Researcher: The target is a ParB N-terminal domain-containing protein from Pseudomonadota: MTKILTNYSILKLPVSQLRPSEKINVEAARMLAKTIAEKGKWIQPILVENRHRVIMDGHHRHFCATLLGLSFIPCVLLSYGDPNLDVTYWSDSAPVAVDQIIQAGLSGELMKLKTTRHRLQVPLPTCSVDLDDLR

The starting nanobody, numbered sequentially along its chain, is: EVQLVESGGGLVQAGGSLRLSCAASGFTSSNNVTYWYRQAPGKEREWVAAIWDDGFTFYADSVKGRFTISRDNSKNTVYLQMNSLKPEDTAVYYCNVRRFSSPTHRTDYWGQGTQVTVSS

The two are predicted to dock like this:
Amino acid sequence: MTKILTNYSILKLPVSQLRPSEKINVEAARMLAKTIAEKGKWIQPILVENRHRVIMDGHHRHFCATLLGLSFIPCVLLSYGDPNLDVTYWSDSAPVAVDQIIQAGLSGELMKLKTTRHRLQVPLPTCSVDLDDLR
Amino acid sequence: EVQLVESGGGLVQAGGSLRLSCAASGFTSSNNVTYWYRQAPGKEREWVAAIWDDGFTFYADSVKGRFTISRDNSKNTVYLQMNSLKPEDTAVYYCNVRRFSSPTHRTDYWGQGTQVTVSS
Repeated sequence: MTKILTNYSILKLPVSQLRPSEKINVEAARMLAKTIAEKGKWIQPILVENRHRVIMDGHHRHFCATLLGLSFIPCVLLSYGDPNLDVTYWSDSAPVAVDQIIQAGLSGELMKLKTTRHRLQVPLPTCSVDLDDLR
Repeated sequence: EVQLVESGGGLVQAGGSLRLSCAASGFTSSNNVTYWYRQAPGKEREWVAAIWDDGFTFYADSVKGRFTISRDNSKNTVYLQMNSLKPEDTAVYYCNVRRFSSPTHRTDYWGQGTQVTVSS
């Protein structure tokens, strides 16, 4: 049973439908994937923009799903108009032009690692989904 | 061109053992993950086990402790040692190699499959 701590729903979405917007640290992602495999459960859903399926947060976990041969990832779909969603640059905490993020996802020309920071201003939902249910 | 050829399937009594092989040709061994899948008649394809290019392995709960995946890099071959076989292990077993050119670009290669039949 998936626990939802807020009014946000967790959905299983096909890995292939999700569009990264930022580069990742491959070694960190491989280490994270081994941890996920050993636990056998997916705990933290990734944050995904609802119209274009551009990843807001969870780029390393997205690659983990690919390394683990998963077909689905638990996701929370969000709109950039959501008043609970704060989006800033990591470098100076300035507000981000949303079009930059969307265009990175649509074009596949990824932004640098840790360019944008997506924060929900309410508790982030968690889950406990067996990996076998995501294959 | 990458080619994968599975072998080692056959008919075996419950409690017996088989070793499947997946021989690969036409690629380098880095930046890949090799998986075994199986598909019983009328059922969806089921993931069984994986081995990464660095030797990390992981297994489906249904086969843990009975199956062992391994690699011989000198022969470019991945093995699945299947012990304590049960009738429910009966399936066509497929080898899949997933190669990554980057985190966002991958190519999947599949073998033809090898039949495993476990009689009671």

Modeller: All structures and binding changes here come from a model's prediction of each variant's interface, rather than from measurement.

Researcher: The first trial makes F56D, F58W and F100Q in the binder. F56 rests on target K34 and A37, F58 on target A37 and L68, and F100 on target F63, T66 and L67. What happens?

Modeller: It comes out far behind in the prediction, with no reliable placement on the target. Putting polar groups where two rings cover the target's helices may be costly, but the three replacements cannot be judged separately.

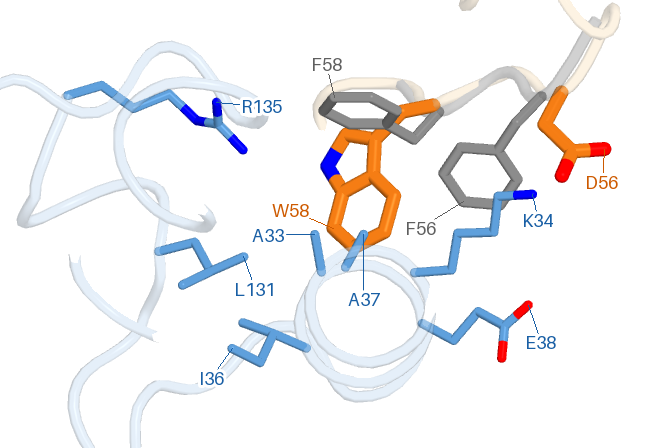
Binder F58W and F56D are overlaid on the earlier pose near target K34, A37 and R135, with old side chains gray, new ones orange and target residues blue. Only one of the repeated predictions is pictured each time, with dashes for its possible hydrogen bonds; only those that persist from model to model count as bonds in the text.

Researcher: What about F56V with P103F? Binder F56 touches target K34 and A37, while P103, in CDR3, meets target I24, V26 and F63.

Modeller: The pair is predicted to be strongly deleterious. The bound arrangement is uncertain, so lost packing at 56 and a reshaped CDR3 are only possibilities.

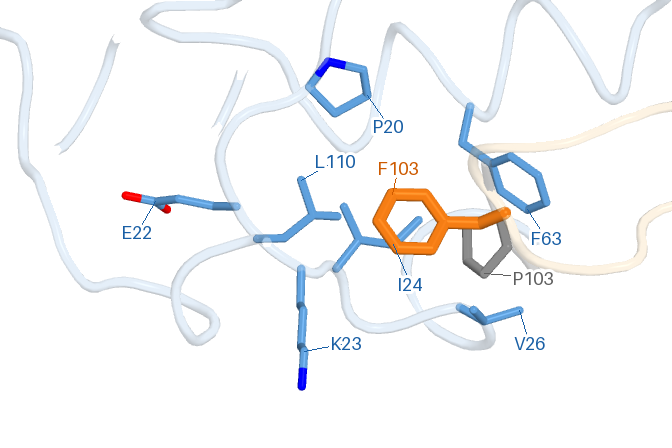
Binder P103F is shown with target I24, V26 and F63.

Researcher: And F100N alone, replacing the ring that lies against target F63, T66 and L67?

Modeller: That falls behind the starting design in the prediction. Asparagine keeps only target F63, and binder P103 shifts from target V26 and F63 toward P20 and L110. The large nonpolar ring probably both covers this patch and positions the loop.

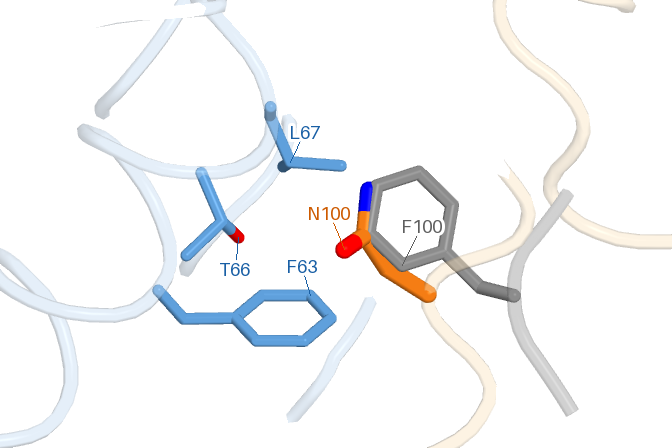
Binder F100N is shown with target F63, T66 and L67.

Researcher: How do T104V and R106E fare? In CDR3, T104 touches target P20 and R106 leans on target T66.

Modeller: They land far behind in the prediction. V104 keeps target P20 and adds L110, but E106 only grazes target T66, and binder R98 loses its hydrogen bond to that residue's backbone. Weaker anchoring there could be responsible, though neither replacement is isolated.

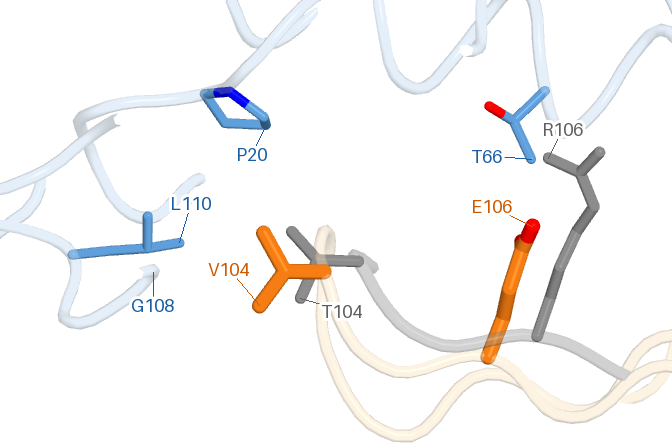
Binder T104V and R106E appear beside target P20, T66 and L110.

Researcher: Next come F56Y, R98F and R106Q. F56 covers target K34 and A37, R98 hydrogen-bonds to the backbone of target T66, and R106 touches that same threonine.

Modeller: The predicted effect is strongly deleterious, and no dependable pose emerges. Phenylalanine cannot supply arginine's side-chain hydrogen bond, which may be part of the cost.

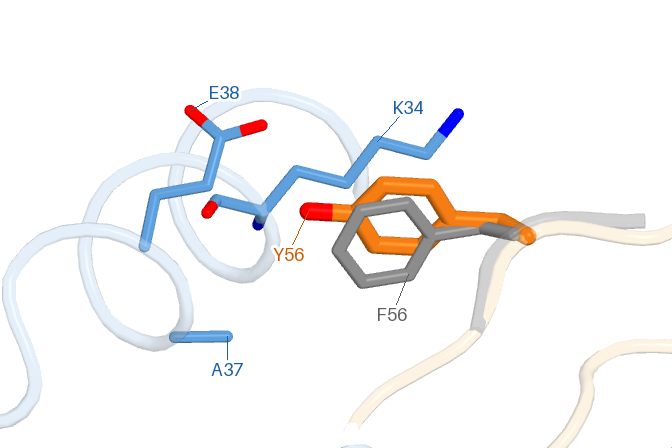
Binder F56Y is overlaid on the earlier pose near target K34, A37 and E38.

Researcher: What of V33D, R99E and R106M? V33, in CDR1, just brushes target L67, R99 has no consistent partner, and R106 contacts target T66.

Modeller: Together they are predicted to be neutral, so the starting design stays. D33 forms a salt bridge with target R30, while binder D53 loses its own. Binder Y35 loses its contact with target G69 and its bond to the T66 backbone, and M106 hardly reaches target T66. Gains and losses may cancel.

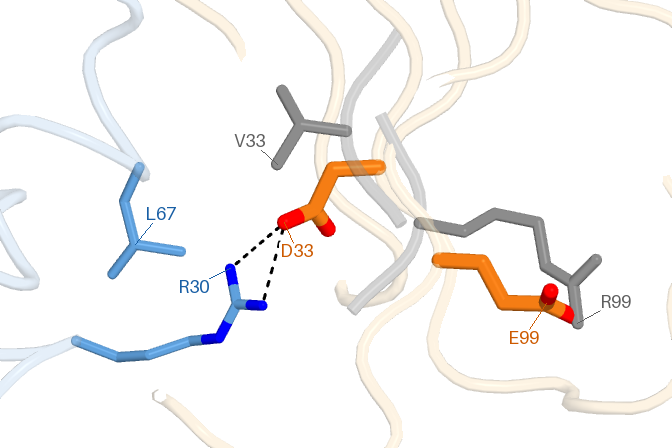
Binder V33D and R99E are shown with target R30 and L67.

Researcher: Does F56W, enlarging the CDR2 ring over target K34 and A37, change anything?

Modeller: It comes out level in the prediction and is not kept. Tryptophan retains both contacts and reaches target L68, but binder F58 loses target A37. The larger ring seems mainly to redistribute the packing.

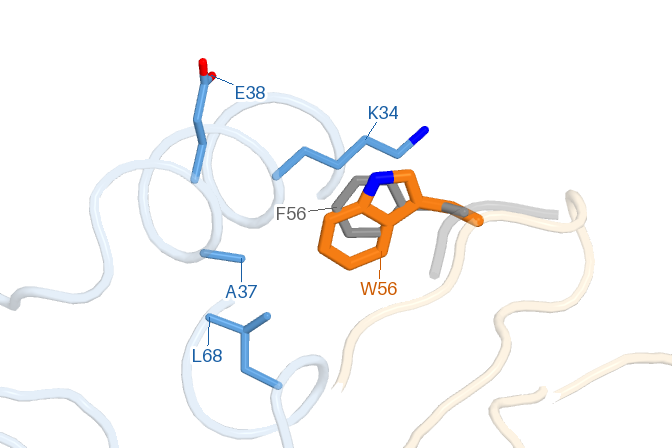
Binder F56W is shown with target K34, A37 and L68.

Researcher: Also in CDR2, W52 lies against target R30, A33, K34 and L67. What does W52V do?

Modeller: This single replacement puts the design far behind in the prediction, without a credible docked arrangement. Valine is probably too small to span the nonpolar surface formed by target A33, L67 and the aliphatic stems of R30 and K34.

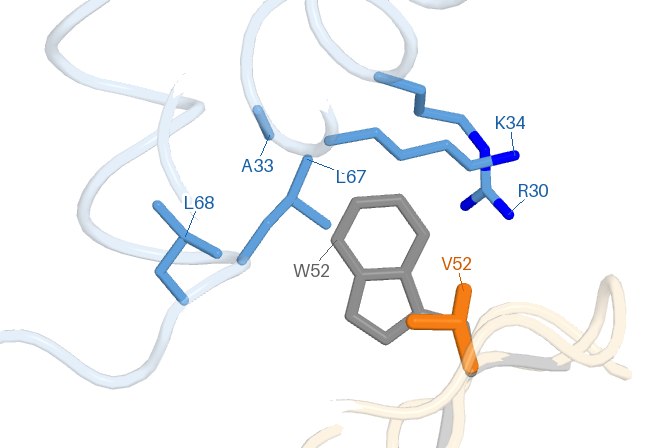
Binder W52V is overlaid on the earlier pose among target R30, A33, K34 and L67.

Researcher: And F56Q with F58I? Both rings touch target A37, with F56 also on target K34 and F58 on target L68.

Modeller: These are predicted to be highly deleterious. The binder's position is unresolved, but removing both rings plausibly leaves too little flat surface against the helices.

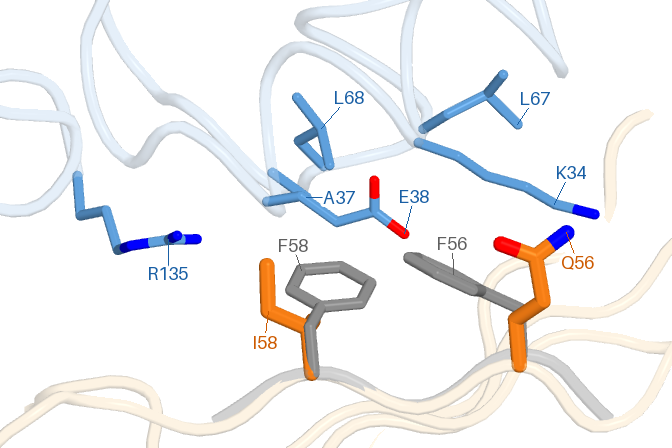
Binder F58I and F56Q are overlaid on the earlier pose near target K34, A37 and L68.

Researcher: V33A trims a binder side chain that only skims target L67. How does it compare?

Modeller: It comes out behind in the prediction. The alanine makes no lasting target contact, and binder Y35 again loses target G69 and its bond to the T66 backbone. Valine may help seat Y35. The earlier V33D variant shares those losses, perhaps offset by its other changes.

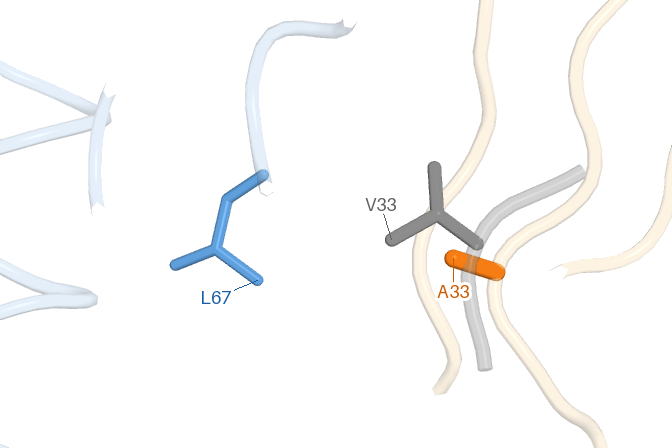
Binder V33A is shown beside target L67.

Researcher: Consider Y35L, F56E and F100M. Y35 hydrogen-bonds to the target backbone at T66 and L67 and touches G69. F56 sits on target K34 and A37, and F100 on target F63, T66 and L67.

Modeller: The prediction places this far behind, with no trustworthy pose. Leucine lacks tyrosine's hydroxyl and three interface rings disappear at once, so any of these losses could contribute.

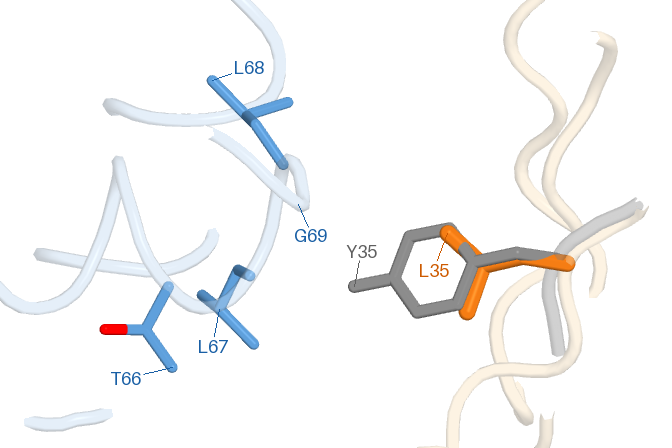
Binder Y35L is overlaid on the earlier pose near target T66, L67 and G69.

Researcher: F58Y adds a hydroxyl to the ring against target A37 and L68. What follows?

Modeller: It is predicted to be beneficial and becomes the best design so far. Y58 keeps both contacts and adds hydrogen bonds to the target backbone at L67 and L68. The gain likely comes from engaging those polar groups without sacrificing packing.

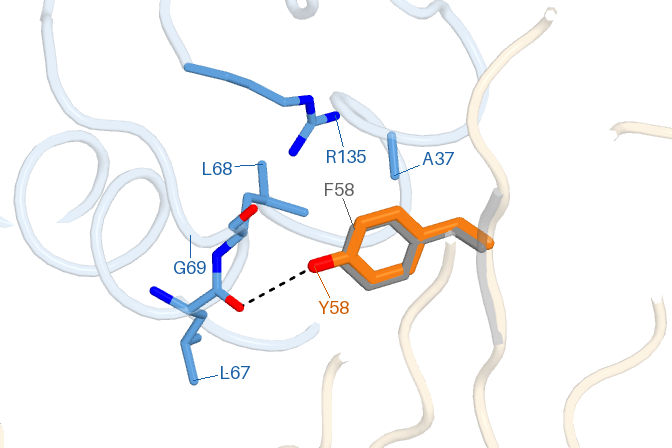
Binder F58Y is shown with target A37, L67 and L68.

Researcher: On that design, what do P103W and R106W do? P103 touches target I24, V26 and F63, and R106 touches target T66.

Modeller: They come out ahead in the prediction, and both are carried forward with Y58. W103 keeps proline's partners and adds target P20, K23, H59 and L110, while W106 lies on target T66. Either ring could help by burying more surface.

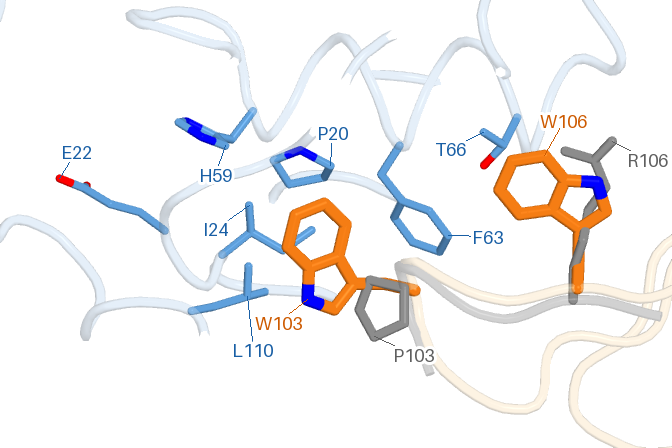
Binder P103W and R106W appear with target P20, I24, H59, F63, T66 and L110.

Researcher: W103P then restores proline, removing the ring that spans target P20, K23, I24, V26, H59, F63 and L110. What is the result?

Modeller: The reversal is predicted to be neutral, and the best design so far keeps W103. Proline touches only target I24 and F63, so the wider footprint apparently adds little. That points to R106W as the likely source of the preceding gain.

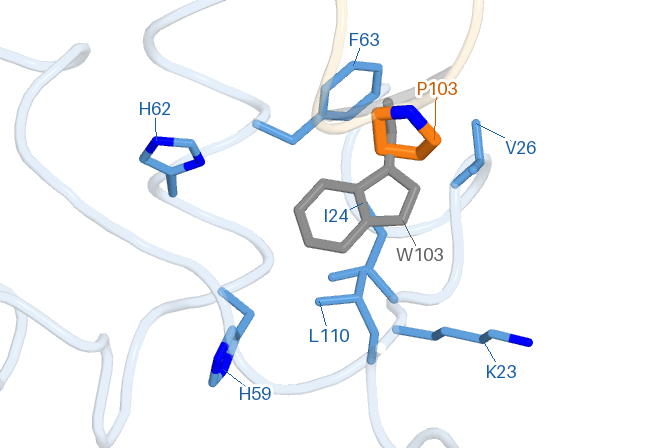
Binder W103P is shown with target I24, H59, F63 and L110.

Researcher: How about F56Q, W103I and T104R? F56 contacts target K34 and A37, W103 the patch around target I24 and F63, and T104 target P20.

Modeller: In the prediction they fall far behind. Q56 scarcely meets target K34, binder D54 loses its salt bridges to target R30 and K34, and Y58 loses its bond to target L68. I103 retains part of its patch. R104 gains packing and a bond to the backbone of target G105, but sits near positively charged target R19. Both repulsion and a loosened CDR2 may contribute.

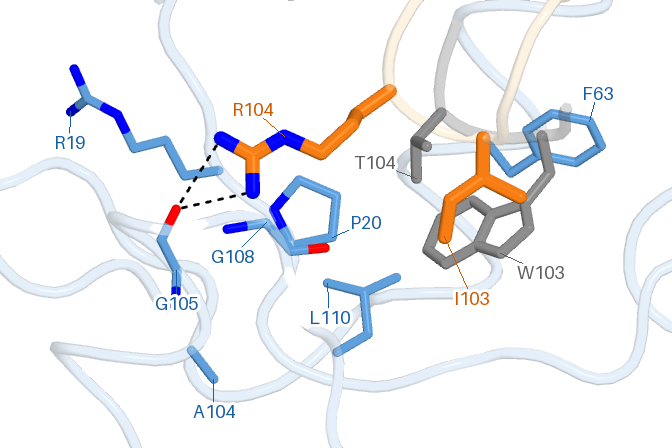
Binder W103I and T104R appear with target R19, P20, F63 and G105.

Researcher: And W103L alone, at that broad patch around target I24 and F63?

Modeller: Leucine is predicted to be deleterious. It touches target K23, I24 and F63. Proline touches less without a penalty, so the contacts do not explain this; perhaps its rigidity compensates.

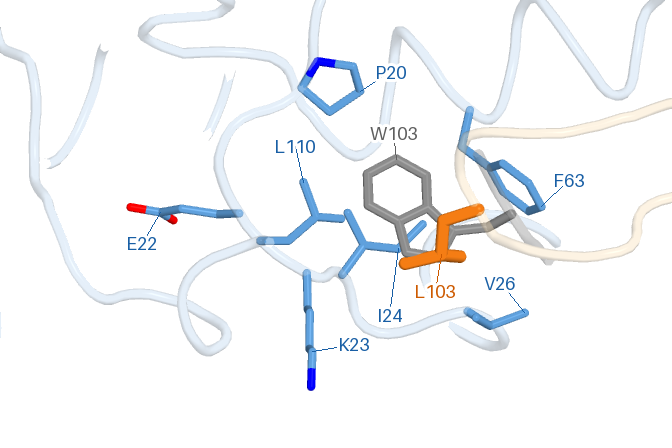
Binder W103L is shown with target K23, I24 and F63.

Researcher: F56W returns, now beside binder Y58, again replacing the ring on target K34 and A37. How does it fare here?

Modeller: The prediction has it about even with the best design so far, so F56 stays. W56 adds target L68, while Y58 loses its bond to the backbone of target L67. Again, the larger ring seems to gain at its neighbour's expense.

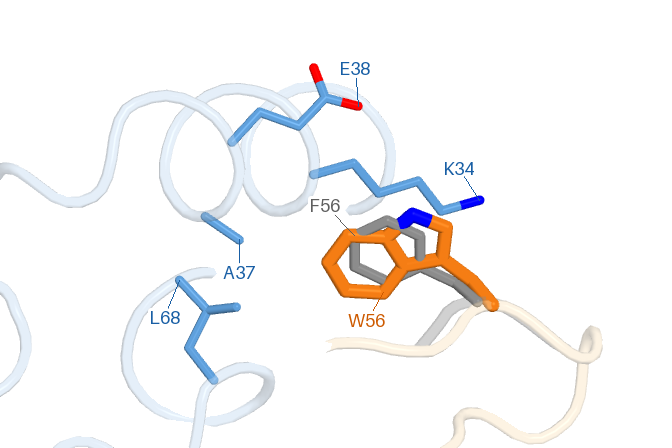
Binder F56W appears beside target K34, A37, E38 and L68.

Researcher: What about Y58D, W103P and T104I? Y58 touches target A37 and L68 and bonds to the backbone of L67 and L68. W103 covers the patch around target I24 and F63, and T104 meets target P20.

Modeller: The combination comes out ahead in the prediction and is kept. D58 trades tyrosine's contacts for a salt bridge with target R135, P103 touches target I24 and F63, and I104 spans target P20 and L110. Binder D61 gains a backbone hydrogen bond with target D132, while Y35 loses one to target G69. Since W103P alone is neutral, the new charge pair or the nonpolar packing at 104 probably helps, but their shares are unknown.

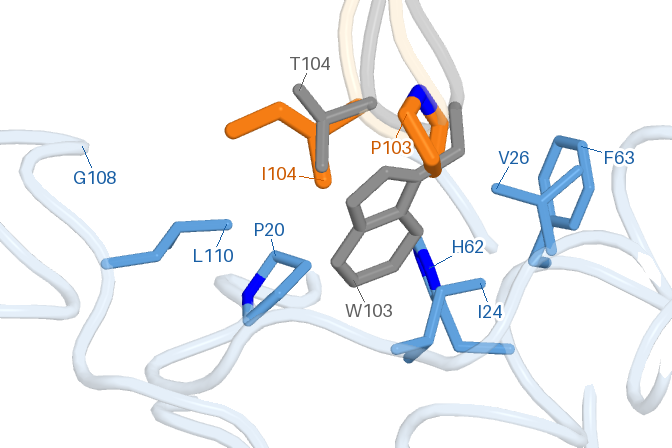
Binder W103P and T104I appear with target P20, I24, F63 and L110.

Researcher: Which design is best overall?

Modeller: That one, which carries F58D, T104I and R106W relative to the start and is far ahead of it in the prediction: EVQLVESGGGLVQAGGSLRLSCAASGFTSSNNVTYWYRQAPGKEREWVAAIWDDGFTDYADSVKGRFTISRDNSKNTVYLQMNSLKPEDTAVYYCNVRRFSSPIHWTDYWGQGTQVTVSS

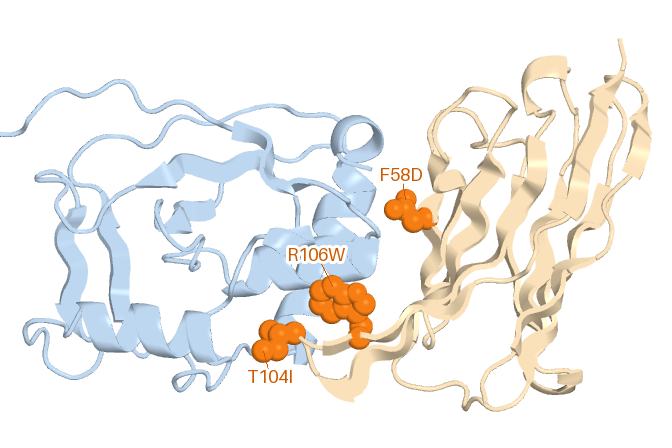
The whole final complex shows the target in pale blue and the binder in pale orange, with side chains that differ from the start as orange spheres.

Researcher: So what does this target want from a binder?

Modeller: The predictions favor aromatic cover of its helices by binder W52, F56 and F100. Single replacements support this most directly at 52 and 100, and tryptophan is tolerated at 56. Around those rings, binder Y35 and R98 bond to the target backbone, with V33 apparently supporting Y35, and acidic D53 and D54 pair with the target's R30 and K34 patch.

At binder 58, they favor tyrosine for backbone hydrogen bonds or, alongside P103 and I104, aspartate facing target R135. In CDR3 they favor proline or tryptophan at 103, tryptophan at 106 and, within that same combination, isoleucine at 104.

They disfavor valine at 52, asparagine at 100, alanine at 33 and leucine at 103. Nonaromatic residues at 56, arginine at 104 and glutamate at 106 also look risky, though each appears only together with other replacements.